Q: What are the target and the starting antibody?

A: The target is an actinomycete protein of the nucleotidyl transferase AbiEii/AbiGii toxin family, possibly a single domain: MCWSTSRSTRRPTGHQTASVAGPTFGLEEHAGRKVIALFDRGEARDFADVYVLAQRYDKDRLLAWAAEVDAGFSLAVFADMTGAVSRFGDDELPVNAEETAALRKFFTAWAAELRTPES

The binder is an antibody Fv, with heavy (HC) and light (LC) chains each numbered sequentially: VH: DVQLVESGGGLVQPGGSRKLSCSASGFTFSKYHMHWVRQAPEKGLEWVAYIWKSAGIAYYADTVKGRFTISRDDPKNTLFLQMTSLRSEDTAMYYCVRRTVGDTPTSLFFWGQGTTLTVSS VL: DIVMTQATSSVPVTPGESVSISCRSSKSLRRRNFPDYLYWFLQRPGQSPQLLIYRASNRASGVPDRFSGSGSGTAFTLTISRLEAEDVGVYYCMQENGNPPTFGAGTKLELK

Co-folded model of the target and the binder:
């Protein structure tokens, strides 16, 4: 679903009922903006931040929230960005050593899920 | 063989409605993002809408928001574009486009042959 | 929306010559750690567009090596060396750096 007249700004459009923008809207917008940071920048911190959120929220939900926050969100580009985790050394990812392997496995699996099969 | 066959075009009066269809074969339709792209002589190519391989997330160009609805019926391998409040500037060839996501796919974009919509009084 | 500009609408060409087509974007298409999301399509008369170049400089499968893409950021070029008669048609650049994807207005190559 697309935001009807939404701007490219990061503000939610005019409002949304209390049920839509209820007590969790700030958490959903925050999560969506972290996914957008990974989409836009793709820095090591952005991977770590999204990895942490993915421990609490489903990947599809995170994607939907990103799409709501920023109409410019492109799933094709995001699929490539998730695969870029391989470009960082272990010491560049701001997680402890035990989490580094799990983080790489998570993004490698997510990139594969986002890609279409080749036949 | 991969095929995308658009239908449903034709002549429509301004303010009218029309539903375009795109019939897909030769690939697993449900695994692909699908797009509508149109081409008018004055405007060239213009992206209209796309829908994720998981129905429920769709994007629209500002020029069509509120008037057009993209949808898909995965069991029937069919993509749709419901158009309402049609204007003369909607006159175009409408293409169904399969978008492949990946690093080195052999076919990133597969275009149908198009169907022509003419909005004229 | 990112506006894609192809300043030249038509270029008369002769088989065997080299031709370059320019495309500019209103916003940088540069991404950290990635090639730019810039694409080139050819539409021959009576046909649907076909992809030539993806991510600024990569040839699509089956595209002859006389086609090459270059540039980054806001300025991109498609170069056709040793042009053949079958290369006539309209060339479009497109960005997919963000939504919506947007196209240039096209540059037509026509014989003579």
């Amino acid at each position: 679903m697309c935001w009807s007249t939404s701007r490219s700004t990061r503000r939610p459009t005019g409002h949304q009922t209390a049920s839509v923008a209820g007590p969790t809207f700030g958490l959903e917008e925050h999560a969506g903006r972290k996914v957008i940071a990974l989409f836009d920048r793709g820095e090591a911190r952005d991977f770590a931040d999204v990895y942490v959120l993915a421990q609490r929220y489903d990947k599809d939900r995170l994607l939907a929230w990103a799409a709501e926050v920023d109409a410019g969100f492109s799933l094709a580009v995001f699929a490539d960005m998730t695969g870029a985790v391989s470009r960082f050394g272990d010491d560049e990812l701001p997680v402890n050593a035990e989490e580094t392997a799990a983080l790489r496995k998570f993004f490698t699996a997510w990139a594969a899920e986002l890609r279409t099969p080749e036949s | 063989d991969v095929q995308l066959v658009e239908s449903g075009g034709g002549l429509v009066q301004p303010g009218g409605s029309r539903k375009l269809s795109c019939s897909a074969s030769g690939f697993t339709f449900s695994k692909y993002h699908m797009h509508w792209v149109r081409q008018a002589p004055e405007k060239g190519l213009e992206w209209v809408a796309y829908i994720w391989k998981s129905a429920g997330i769709a994007y629209y160009a500002d020029t069509v928001k509120g008037r057009f609805t993209i949808s898909r019926d995965d069991p029937k391998n069919t993509l749709f574009l419901q158009m309402t409040s049609l204007r003369s500037e909607d006159t175009a060839m409408y293409y169904c486009v399969r978008r492949t996501v990946g690093d080195t796919p052999t076919s990133l974009f597969f275009w149908g042959q198009g169907t022509t919509l003419t909005v004229s009084s | 929306d990112i506006v894609m500009t192809q300043a030249t609408s038509s270029v008369p060409v002769t088989p065997g010559e080299s031709v370059s087509i320019s495309c500019r974007s209103s916003k940088s298409l540069r991404r950290r750690n990635f090639p730019d999301y810039l694409y080139w399509f050819l539409q021959r008369p009576g046909q649907s567009p076909q992809l030539l170049i993806y991510r600024a400089s990569n040839r699509a499968s089956g595209v002859p090596d006389r086609f090459s893409g270059s540039g980054s950021g806001t300025a991109f070029t498609l170069t056709i060396s040793r042009l053949e008669a079958e290369d006539v048609g309209v060339y479009y650049c497109m960005q997919e750096n963000g939504n919506p994807p947007t196209f240039g207005a096209g540059t037509k190559l026509e014989l003579k």

Q: Where does it sit?

A: Across target helices bearing L63, A67, L75, D80 and M81, and loops around G42, G72 and T116. All structures and binding effects here are computed estimates, untested by experiment.

Q: What does the opening round, HC R99→S/V101→I, do?

A: In CDR-H3, R99 grazes target A76 and T116, while V101 touches A76 and hydrogen-bonds to T116 through its backbone. The pair ranks far higher and becomes the reference. S99 makes no lasting contact, I101 lies against target L75, A76 and R115, and LC R31 gains a salt bridge to target D40. Isoleucine may fill this largely nonpolar patch better, but either swap could be responsible.

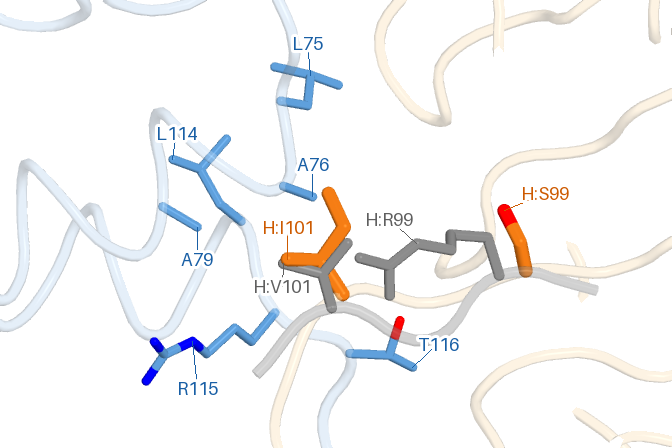
HC R99→S/V101→I near target L75, A76, R115 and T116, with old side chains gray, new ones orange and target residues blue. The close-ups each come from a single predicted structure, whose polar contacts are dashed; the text follows the consensus of the predictions, so the two can differ.

Q: And LC N97→T?

A: This CDR-L3 asparagine only brushes target S74 and V77. The swap is predicted to improve binding and is carried forward. Threonine touches them just as lightly, but HC A55 now meets target D60 and HC T106 hydrogen-bonds to target E118. The benefit may be indirect.

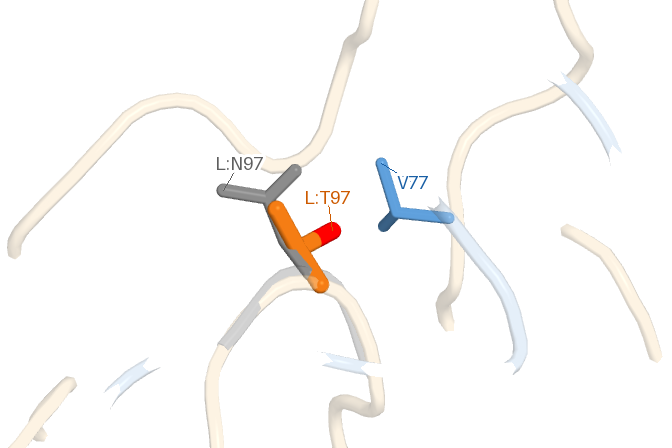
LC N97→T beside target V77.

Q: What about HC I101→D/LC N99→S?

A: I101 covers target L75, A76 and R115; N99, in CDR-L3, hydrogen-bonds to the target backbone at A71 and G72. The calculation strongly disfavors the pair and finds no reliable placement. Burying a charge beside L75 and A76 is a plausible cost, though this round cannot separate the swaps.

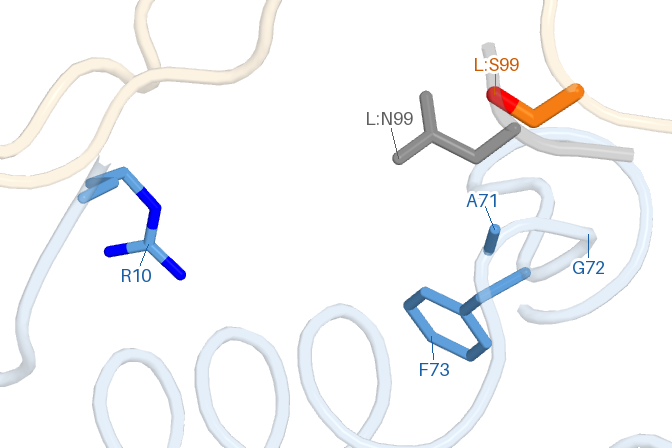
LC N99→S near target A71, G72 and F73.

Q: How does HC I57→F/LC F34→N fare?

A: I57, in CDR-H2, rests on target A64, and F34, in CDR-L1, on D80 and M81. This variant ranks far lower. F57 moves to target A67, which HC Y59 no longer touches, and N34 only skims V77, D80 and M81. Crowding at HC 57 or lost nonpolar cover over M81 could explain it.

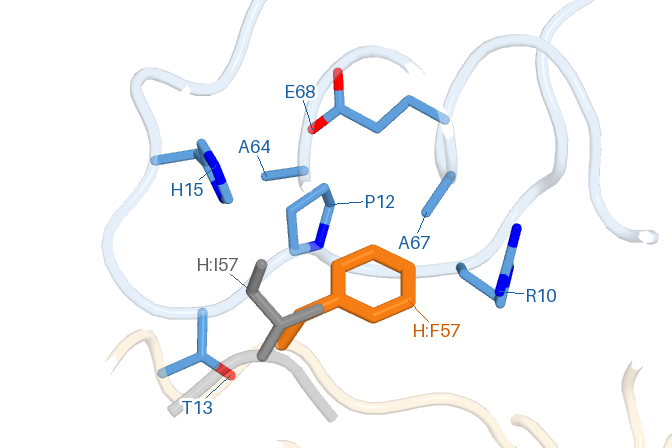
HC I57→F near target A64, A67 and E68.

Q: What happens with HC T100→V?

A: T100, in CDR-H3, leans on target T116. The ranking hardly moves, so the reference stays. Similarly shaped valine keeps that contact, suggesting the hydroxyl is dispensable.

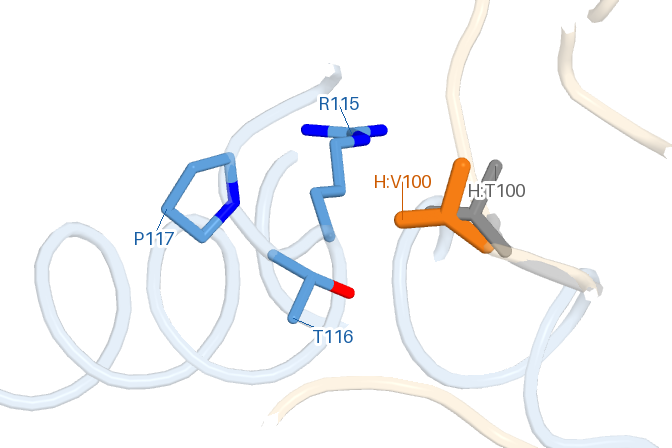
HC T100→V beside target R115, T116 and P117.

Q: And HC K53→Y/LC F34→R?

A: K53, in CDR-H2, hydrogen-bonds to the backbone of target E113, while F34 covers D80 and M81. The result is expected to be a much weaker binder, with no dependable pose. Tyrosine may not reproduce that bond, and arginine could meet repulsion from target R87; their shares are unknown.

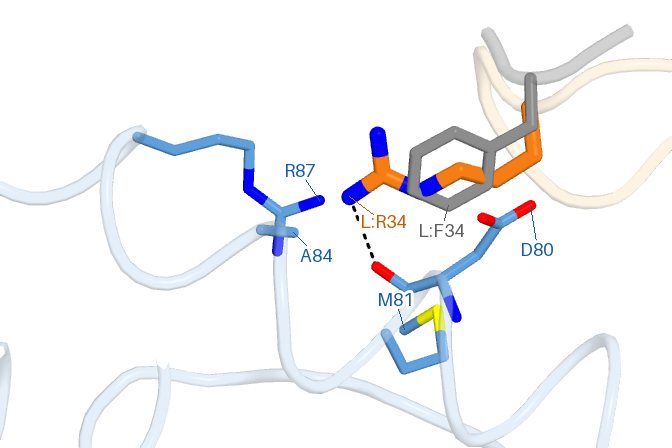
LC F34→R near target D80, M81, A84 and R87.

Q: What does HC I57→V do?

A: I57 contacts target A64. Shortening it leaves the ranking about level, and the swap is not kept. Valine touches A64 and A67, and HC S54 hydrogen-bonds to target D60, while HC Y59 loses A67. These changes may offset each other.

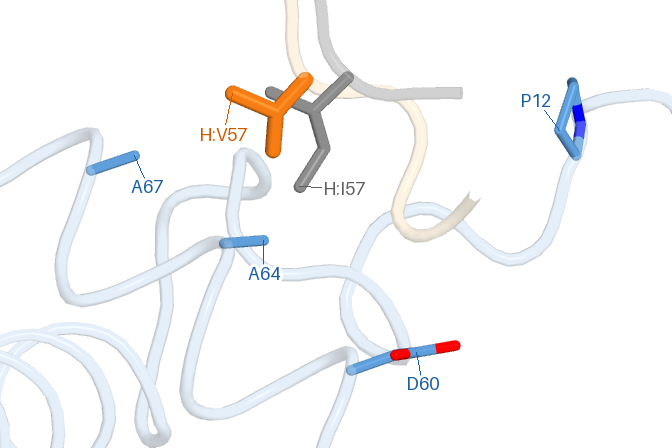
HC I57→V near target D60, A64 and A67.

Q: What about LC R55→L?

A: This CDR-L2 arginine forms a salt bridge with target D80. The swap is predicted to impair binding severely, and no credible complex emerges. Leucine cannot pair with a carboxylate, so this lone change suggests the bridge anchors the interface.

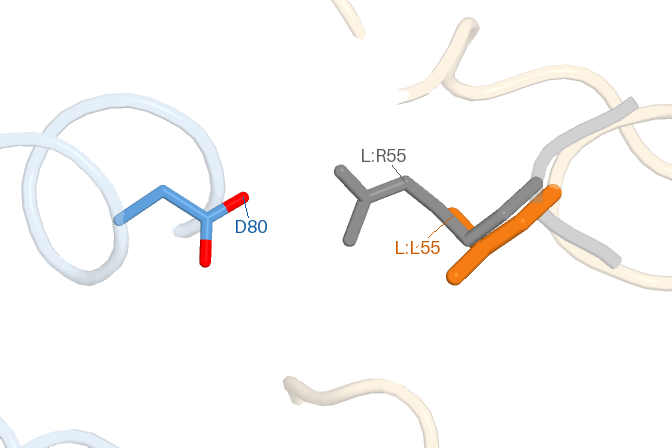
LC R55→L beside target D80.

Q: And LC N99→S by itself?

A: N99 bonds to the backbone of target A71 and G72. The calculation is essentially indifferent, and the reference holds. The pose shifts, but serine keeps the backbone-to-backbone bond with G72 and adds a bond to the backbone of target F73. That points to HC I101→D as the problem in the earlier pair.

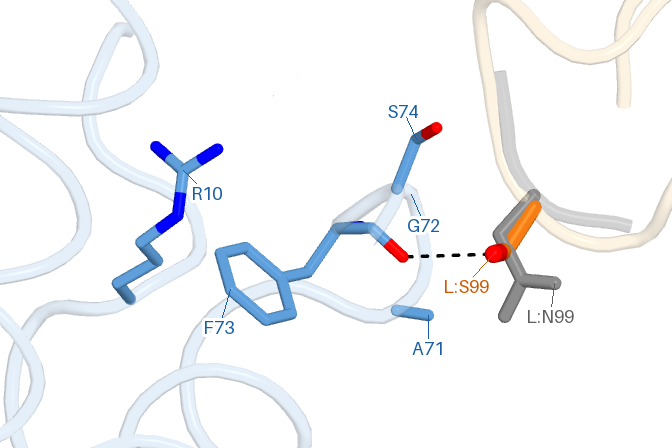
LC N99→S near target A71, G72, F73 and S74.

Q: How does HC K53→Q/LC R32→L compare?

A: K53 bonds to target E113. R32, in CDR-L1, bonds to the backbone of target R41 and G42 and touches M81, but lies near the like-charged R87. The pair ranks about the same and is set aside. In a shifted pose, glutamine keeps the E113 bond and leucine meets M81 and R87. Relief from repulsion may balance the lost hydrogen bonds.

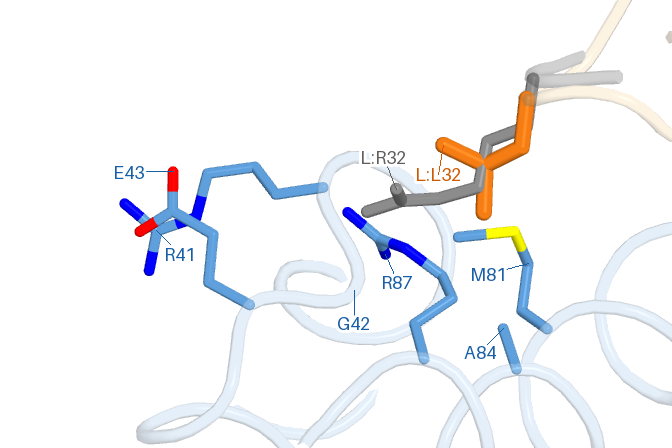
LC R32→L near target R41, G42, M81 and R87.

Q: What comes of HC W52→H/G102→K?

A: W52, in CDR-H2, spans target L63, F73 and L75; G102, in CDR-H3, just reaches R115. The variant falls far lower in rank, and its placement is uncertain. Histidine offers less hydrophobic surface, and lysine brings bulk and positive charge toward R115. Either could do the damage.

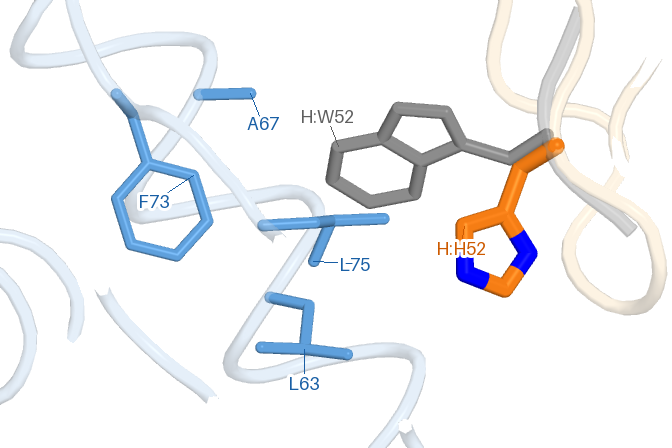
HC W52→H, laid onto the reference pose, with target L63, A67, F73 and L75.

Q: And HC T100→N/LC F34→L?

A: T100 sits against target T116, and F34 against D80 and M81. Together the swaps are heavily disfavored by the calculation. Both new residues keep those partners, though LC R31 loses its bond to target F39 and LC R32 leaves M81. The contacts do not fully explain the drop; branching at HC 100 or the ring at LC 34 may matter.

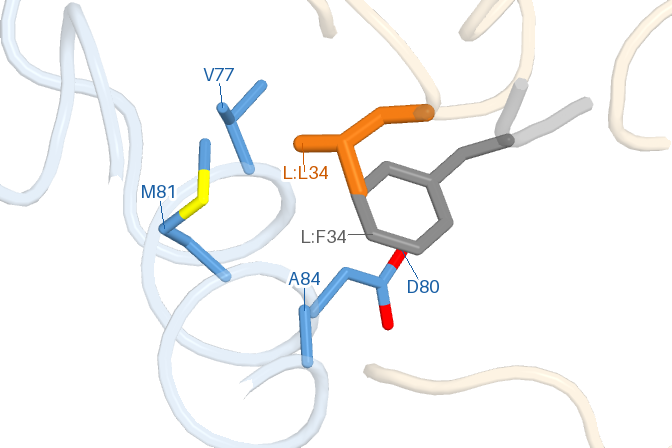
LC F34→L near target V77, D80, M81 and A84.

Q: What about HC H33→S/I57→V?

A: H33, in CDR-H1, has marginal contact with target L75, and I57 meets A64. A much weaker binder is expected, and the model settles on no trustworthy pose. Since I57→V alone is neutral, H33→S is the likelier cause, perhaps because histidine supports the neighboring loops.

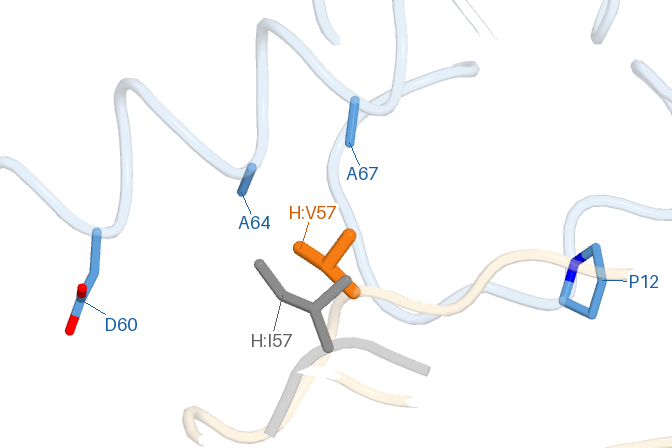
HC I57→V with target D60, A64 and A67.

Q: How does HC Y59→E/I101→W do?

A: Y59, in CDR-H2, lies over target A67, and I101 over L75, A76 and R115. The pair is predicted to impair binding greatly. Glutamate only grazes A67 and A71. Tryptophan keeps isoleucine's partners, but HC W52 loses target F73 and HC K31 its bond to T116. Excess bulk at 101, lost cover at 59, or both may be at fault.

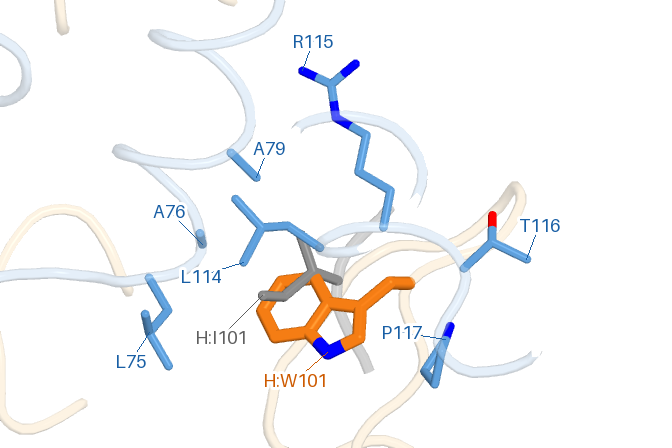
HC I101→W near target L75, A76, R115 and T116.

Q: And HC I57→V/LC G98→S?

A: I57 touches target A64, while G98, in CDR-L3, brushes G72 and S74. This variant ranks higher, and both swaps enter the reference. Valine retains A64, and serine hydrogen-bonds to the backbone of G72. With I57→V neutral alone, that new bond probably supplies the gain. The bond from HC T106 to target E118 disappears, so it seems inessential.

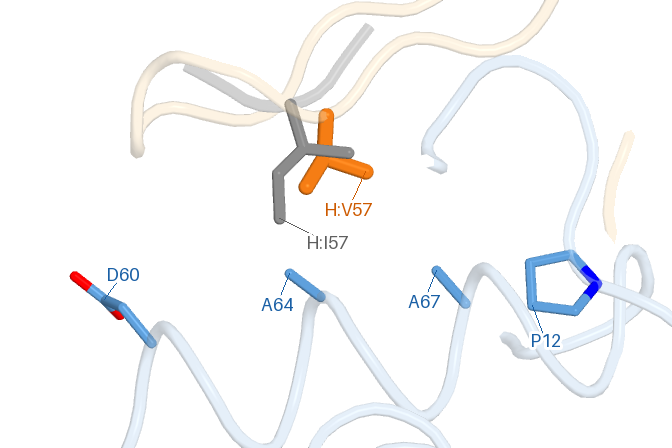
HC I57→V beside target D60, A64 and A67.

Q: What does HC P105→D/LC P101→Y change?

A: Neither proline, in CDR-H3 and CDR-L3 respectively, has a persistent target contact. Predicted binding is about unchanged, and the reference stands. Aspartate stays clear of the target and tyrosine only skims S74, so both positions seem peripheral.

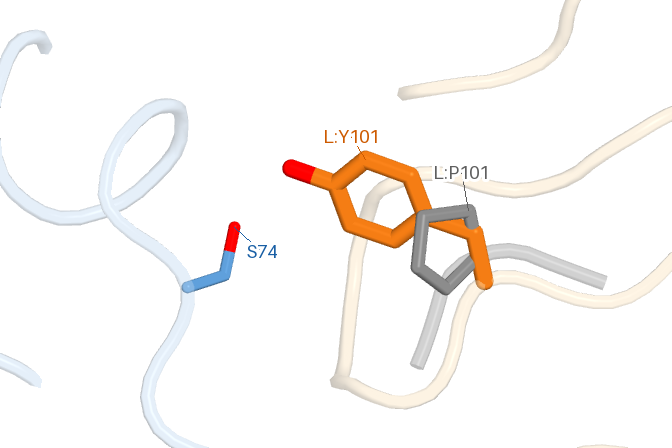
LC P101→Y near target S74.

Q: Which design is best overall?

A: The one carrying HC I57→V/R99→S/V101→I and LC N97→T/G98→S. It ranks far higher than the start, with a confidently modeled interface: VH: DVQLVESGGGLVQPGGSRKLSCSASGFTFSKYHMHWVRQAPEKGLEWVAYIWKSAGVAYYADTVKGRFTISRDDPKNTLFLQMTSLRSEDTAMYYCVRSTIGDTPTSLFFWGQGTTLTVSS VL: DIVMTQATSSVPVTPGESVSISCRSSKSLRRRNFPDYLYWFLQRPGQSPQLLIYRASNRASGVPDRFSGSGSGTAFTLTISRLEAEDVGVYYCMQETSNPPTFGAGTKLELK

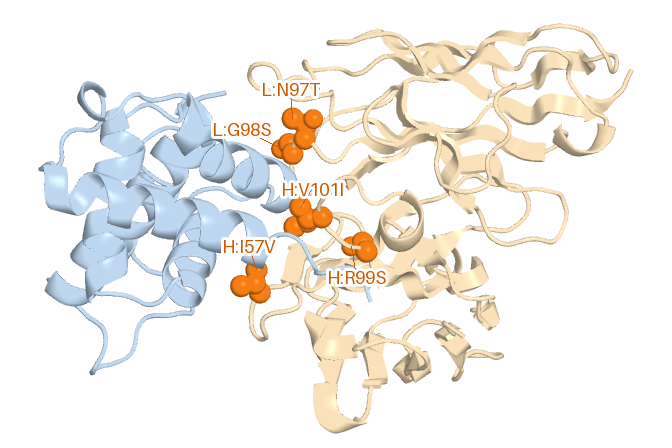
The whole final complex, with the target pale blue, the binder pale orange and side chains that differ from the start as orange spheres.

Q: What does this target want from a binder?

A: The predictions favor a positive partner for target D80, supplied by LC R55, with LC Y37 adding a hydrogen bond. They favor hydrophobic cover for the helices: HC W52 over target L63, F73 and L75, a medium branched residue like HC I101 over L75 and A76, HC Y59 over A67, and LC F34 over M81. Support for those choices comes from contacts and paired swaps, so it is less direct.

The exposed target backbone around G72 suits small hydrogen-bonding residues, namely serine at LC 98 and asparagine or serine at LC 99. Small branched side chains fit HC 57 and HC 100. Threonine is favored at LC 97, and serine at HC 99 together with I101, though the contacts explain neither.

The predictions argue most clearly against removing the D80 salt bridge. They also caution against an acidic or very bulky residue at HC 101, against replacing LC F34 or HC W52, and against shrinking HC H33, however slight its direct contact looks.